# Side-chain recognition between a nanobody and an acylphosphatase

The target is an acylphosphatase from Hyphomicrobiales, possibly a single domain of the full protein.

Target sequence: MTDRAIVHVTVRGRVQGVGYRAWVEDQAILNGLDGWVRNRSDGSVEALFEGPSDDVAAMVAACRMGPPSARVDAVTANPATSDQLKPRQPGGTFSVLPTL

Starting nanobody (VHH): QVQLQESGGGLVQPGGSLRLSCAASGFTVSSSVMYWVRQAPEKGLEWVSTITRGRGKKYYADSVKGRFTVSRDNAKNTLYLQMNSLKPEDAAQYYCAKLDMSPTLPLKEYRGQGTQVTVSS

Predicted starting complex, target first:
Amino acid sequence: MTDRAIVHVTVRGRVQGVGYRAWVEDQAILNGLDGWVRNRSDGSVEALFEGPSDDVAAMVAACRMGPPSARVDAVTANPATSDQLKPRQPGGTFSVLPTL
Amino acid sequence: QVQLQESGGGLVQPGGSLRLSCAASGFTVSSSVMYWVRQAPEKGLEWVSTITRGRGKKYYADSVKGRFTVSRDNAKNTLYLQMNSLKPEDAAQYYCAKLDMSPTLPLKEYRGQGTQVTVSS
């Protein structure tokens, strides 16, 4: 039985307008993770990651860096539920969502 | 109580190698997600490498792939970072860290005091 996790992440700092969402999408796909990422109007980037718990944890740690042009000041992560995956398309692909 | 103690830093020439160690106490390194981060004077913290629980799947930042290797010795409860082909941009204070993901609380990072890597001109 594979241990799986769903984690909601908020990233603060200079993280919008610097390619952060595209970087998250690329990393999540590379690591085989489902979920989504979007900008928030308060300047943060919000993401949801679903997958094997260790792979999700590694993705959260990587969010401390982001792409070269980003400056990450804080990463907040909380457990989440499968209902929070609904904004992405059925079929389990990682999505970039509109700014909320 | 969780403690992490890094060692093995020093001065090295470009192209040289160093092996960093992170002695852990208060928990078992193979039962936690462990990672290395670094901080240079003009930059924030930069993630370097992660090793997962159990069998230990390994992840690397693009800037260090092919040059750095993360590993651990479970008998010694110690995490390692082998750094080869060192470049001036690798100079930084290096920290090992333990990541606790809580079902109810924000992410908790435990981090040691660090060890300095200096790459001479």

The site centres on a target helix that runs from the polar S53, D54 and D55 through a nonpolar stretch (V56, A57, A58, V60, A61, A62) to R64 and M65. Beside it lie N31 and strand residues including V7, R71, A77, N78 and P79.

Nothing here has been assayed: all structures and effects on binding are model predictions. Each trial modifies the best design so far, called the reference, and is compared with it. Numbering is sequential along each chain and follows no antibody scheme.

1. Predicted binding after E109->R deteriorates. The CDR3 glutamate only grazes target R64, and the arginine variant cannot be placed reliably on the target. Repulsion between the two arginines is a plausible cause.

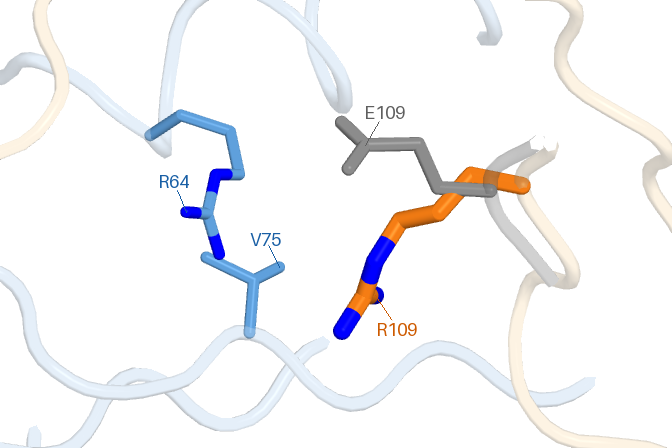
E109->R is laid onto the reference pose near target R64 and V75, with the old side chain gray, the new one orange and target residues blue. Here and below, any dashes link polar atoms that lie close in one sampled model; the text goes by what most predictions agree on, which may be fewer bonds.

2. Following R53->D, computed binding is reduced. In CDR2, R53 forms salt bridges with target D3 and D54 and a hydrogen bond to target S53. The variant's binding mode is uncertain, but an aspartate would probably be repelled by this acidic patch.

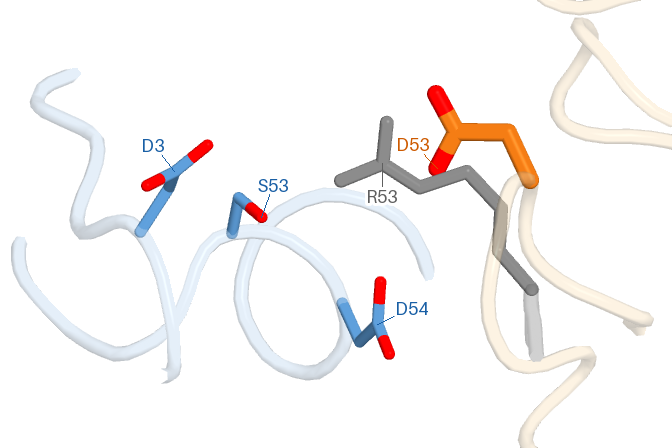
R53->D is shown with target D3, S53 and D54.

3. Applied to this binder, P106->A is predicted to be highly detrimental. The CDR3 proline merely brushes target A77 and N78, yet the variant yields no dependable complex. Such light contact does not explain the loss; the ring may instead restrain the loop's backbone.

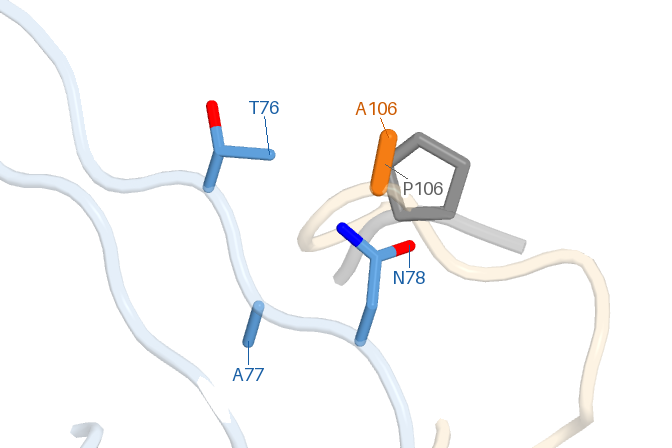
P106->A is shown with target T76, A77 and N78.

4. Modelled binding after R53->H deteriorates, and the variant's placement is unresolved. Histidine is shorter than arginine and mostly uncharged at neutral pH, so it is unlikely to sustain the salt bridges with target D3 and D54.

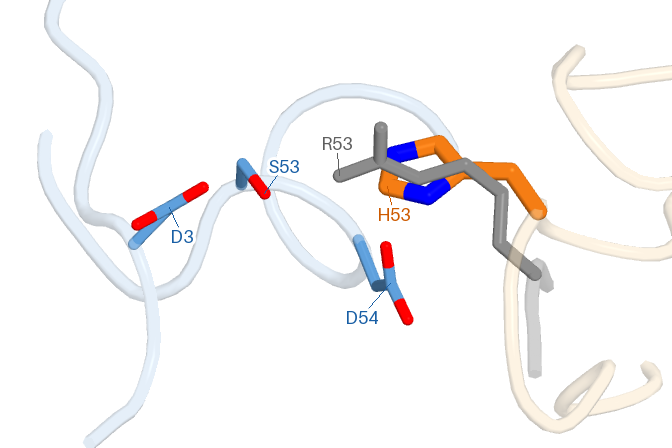
R53->H is shown with target D3, S53 and D54.

5. Following T52->I, predicted binding is enhanced, and the variant becomes the reference. Both side chains at this CDR2 position rest against target D54. Elsewhere, binder L45 gains contact with target R64, binder R53 exchanges its hydrogen bond to target S53 for a backbone hydrogen bond with D54, and binder K57 loses its salt bridge with target D55. Isoleucine keeps threonine's beta branch while adding nonpolar bulk, which may seat the loop better.

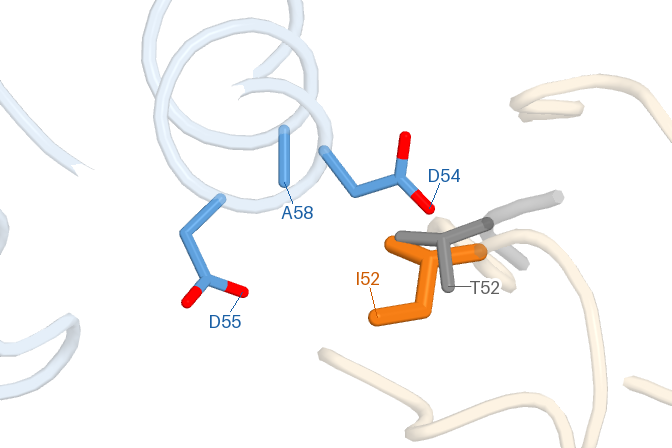
T52->I is shown with target D54, D55 and A58.

6. Applied to this reference, L107->W is predicted to be beneficial, and it is carried forward with I52. The CDR3 leucine touches target V7, A77 and N78 and forms a main-chain hydrogen bond with A77. Tryptophan keeps all but the N78 contact and adds target A5, V56, A57, V60 and P79. Its broad ring appears to fill the nonpolar space between helix and strands. Binder R53 and M101 also gain contact with target S53.

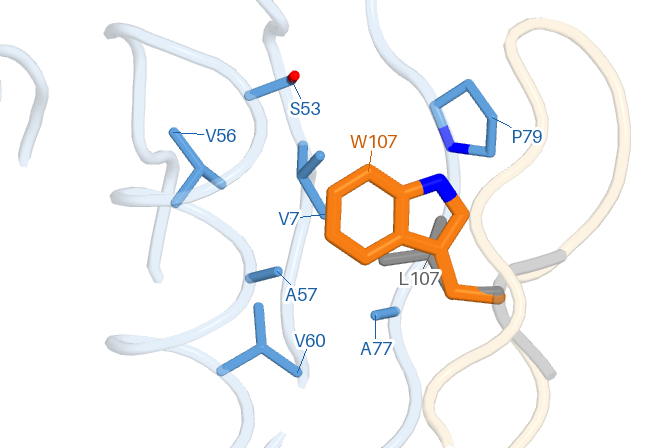
L107->W is shown with target V7, V56, A57, V60, A77 and P79.

7. Computed binding after R53->K weakens. Lysine preserves the packing and salt bridge with target D54, but lacks arginine's hydrogen bond to target S53 and its backbone hydrogen bond with D54. Binder M101 also parts from target S53, and binder W107 from target A5. In this reference, charge alone seems insufficient.

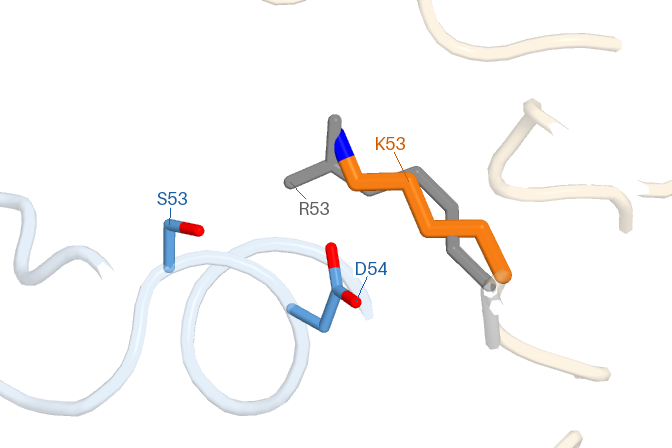
R53->K is shown with target S53 and D54.

8. Following R53->H, now alongside I52 and W107, predicted binding is sharply reduced. Histidine only skims target D54, without arginine's salt bridge or hydrogen bonds. Binder T50, M101 and W107 lose contact with target A58, S53 and A5, respectively, suggesting a wider loosening that the restored bridge from binder K57 to target D55 cannot offset.

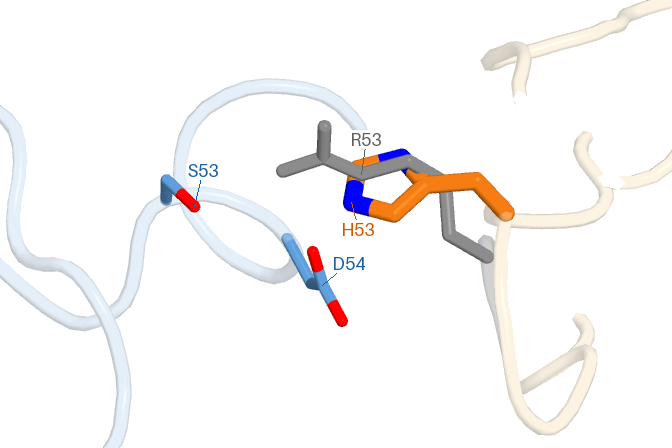
R53->H is shown with target S53 and D54.

9. Applied to the same reference, R53->Y is predicted to be strongly detrimental, and no trustworthy pose emerges. Tyrosine can donate a hydrogen bond, but it offers no charge to target D54, and its rigid ring may fit poorly where arginine can bend.

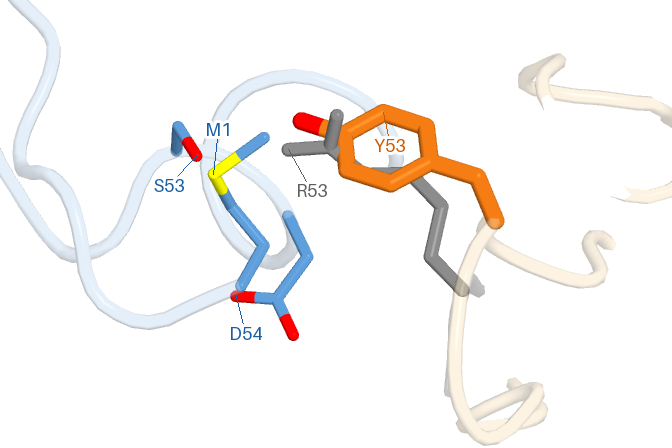
R53->Y is shown with target M1, S53 and D54.

10. Modelled binding after V33->H deteriorates greatly. The CDR1 valine lies against target A57, pairing two small nonpolar side chains. The variant has no reliable placement, but a larger, polar ring would plausibly crowd the helix.

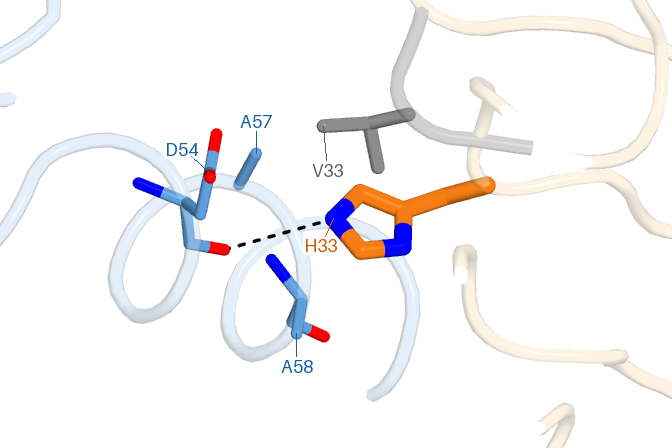
V33->H is shown with target D54, A57 and A58.

11. Following P106->L, computed binding is much reduced. Proline rests on target N78 in this reference, whereas the leucine variant cannot be positioned with confidence. Neither alanine nor the bulkier leucine replaces it, which supports a role in shaping CDR3.

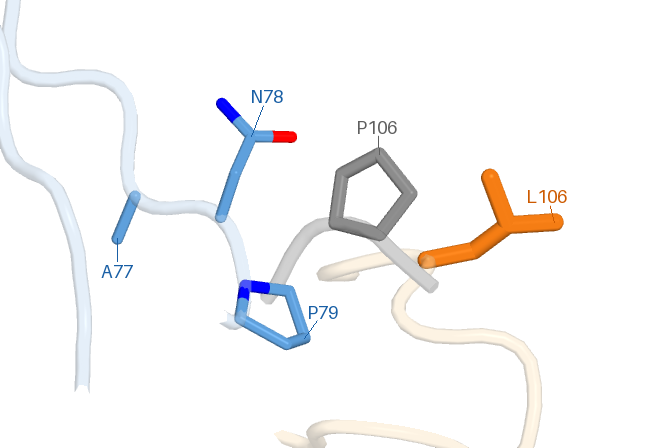
P106->L is laid onto the reference pose near target A77, N78 and P79.

12. Applied to this binder, R53->S is predicted to be detrimental. Serine hydrogen-bonds to target D54 but forms no salt bridge, and neither it nor binder M101 engages target S53. A short, neutral side chain apparently recovers only part of arginine's contribution.

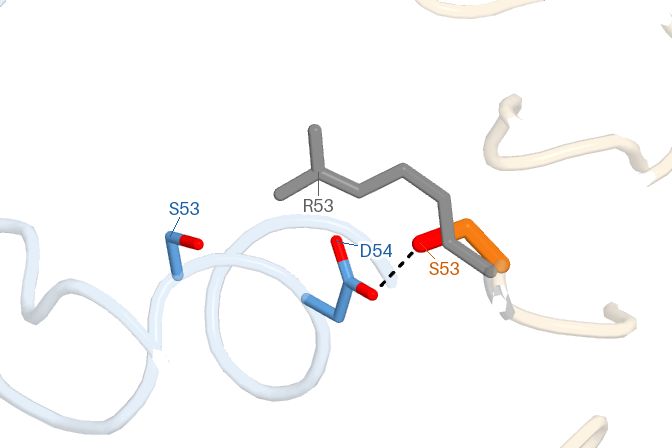
R53->S is shown with target S53 and D54.

13. Predicted binding after L99->F improves, and F99 joins I52 and W107 in the reference. This CDR3 position shifts its contacts from target A57 and V60 to V60 and A61. The flat ring may cover that nonpolar stretch of helix well enough to outweigh the contacts that binder W107 loses with target A5 and V56.

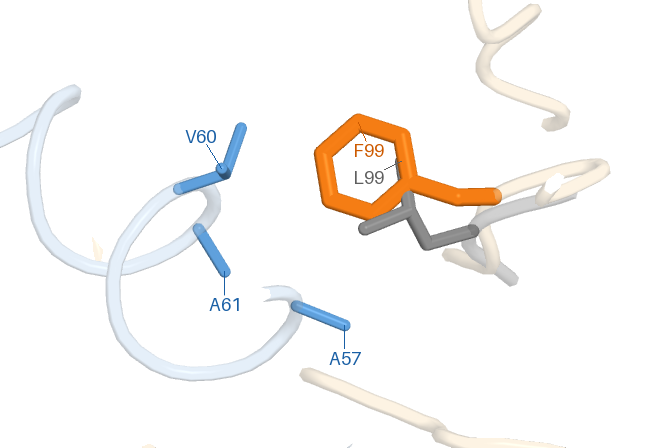
L99->F is shown with target A57, V60 and A61.

14. Following R53->K, with F99 present, modelled binding is essentially unaltered, and the reference keeps arginine. Lysine again holds the salt bridge with target D54 and gives up the hydrogen bonds. Unlike in trial 7, no contacts are lost elsewhere, which may explain the tolerance.

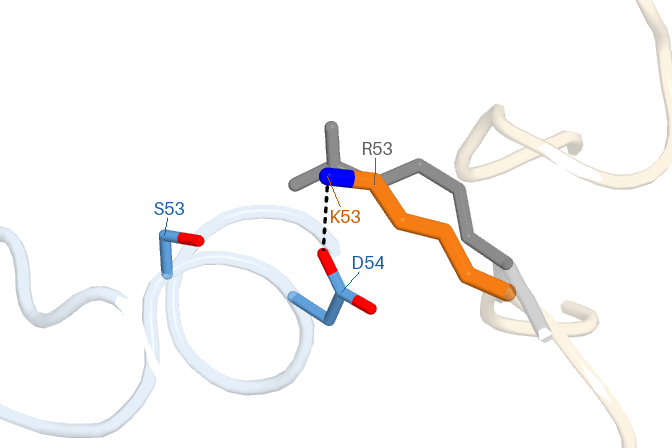
R53->K is shown with target S53 and D54.

15. Applied to the reference, I52->L is predicted to be detrimental. Both isomers lie against target D54, so the contacts do not explain the difference. The beta branch, which leucine lacks, may matter for local fit.

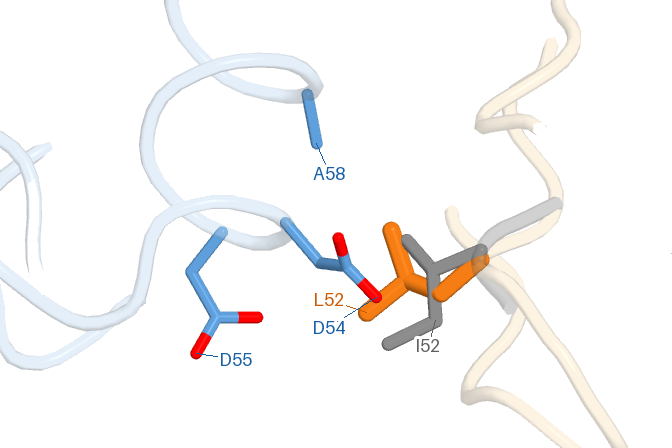
I52->L is shown with target D54, D55 and A58.

16. Computed binding after Y59->V remains comparable, and tyrosine stays in the reference. This CDR2 residue touches target N31 and A58 and hydrogen-bonds to target D55, whereas valine makes no consistent contact. Those interactions seem to contribute little on balance, perhaps because water serves the aspartate equally well.

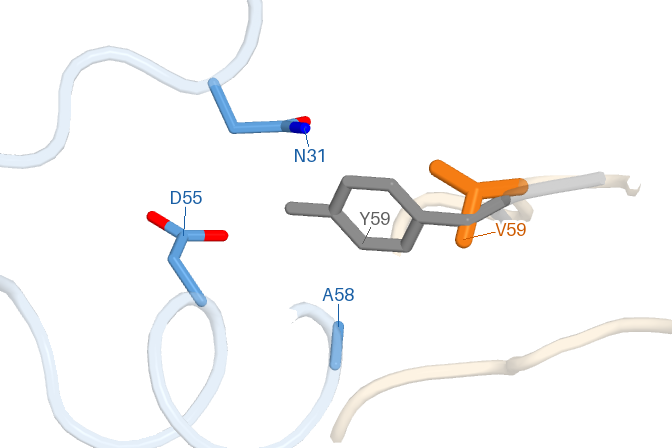
Y59->V is shown with target N31, D55 and A58.

17. Following M101->K, predicted binding is greatly reduced. The CDR3 methionine lies against target S53 and A57; lysine instead hydrogen-bonds to S53 and forms a salt bridge with target D54. Meanwhile, binder R53 loses its hydrogen bond to target S53, and binder E42 its backbone hydrogen bond with target R71. The new charge may compete with R53 while sacrificing nonpolar packing.

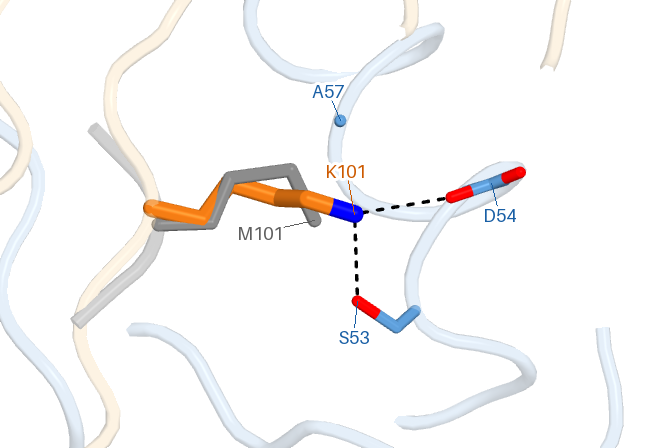
M101->K is shown with target S53, D54 and A57.

18. Applied to this binder, W107->A is predicted to be severely detrimental, leaving the binding mode undefined. Tryptophan spans target V7, A57, V60, A77 and P79. Alanine could in principle keep the main-chain hydrogen bond with A77, but its methyl group probably leaves that surface uncovered.

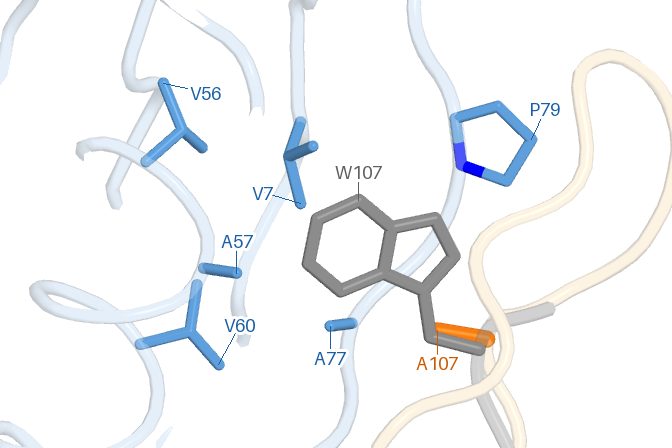
W107->A is shown with target V7, V56, A57, V60, A77 and P79.

The best design in the series carries T52->I + L99->F + W107 in place of L107. Its predicted binding ranks far above that of the start, although its interface is modelled with only moderate confidence.

Final sequence: QVQLQESGGGLVQPGGSLRLSCAASGFTVSSSVMYWVRQAPEKGLEWVSTIIRGRGKKYYADSVKGRFTVSRDNAKNTLYLQMNSLKPEDAAQYYCAKFDMSPTLPWKEYRGQGTQVTVSS

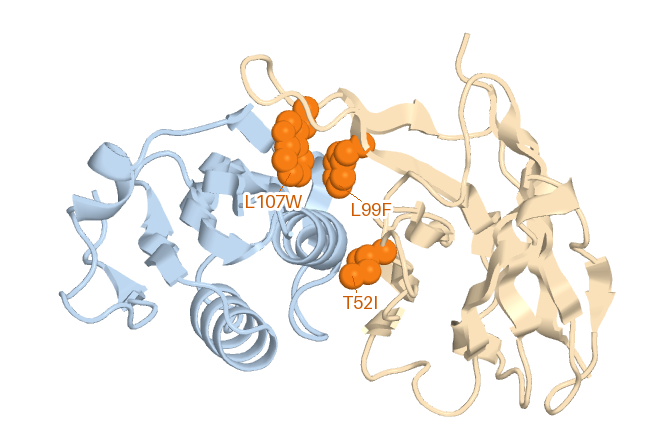
The final complex is shown with the target pale blue, the binder pale orange and the substituted side chains I52, F99 and W107 as orange spheres.

Against this target, the predictions favor aromatic bulk in CDR3: tryptophan at binder position 107, between helix and strands, and phenylalanine at 99, over target V60 and A61. They also favor proline at 106, uncharged methionine at 101 and compact valine at 33. At the acidic end of the helix, they prefer isoleucine at binder position 52 and a long, positive side chain at 53 facing target D54. Arginine is the most dependable choice there, with lysine matching it only in the design carrying F99. Position 59 appears less demanding, accepting valine in place of tyrosine.

The predictions argue against acidic, short or aromatic residues at binder position 53, leucine at 52, histidine at 33, replacing P106 and truncating W107. They also disfavor added positive charge at 109, near target R64, and at 101, even though it forms a new salt bridge there.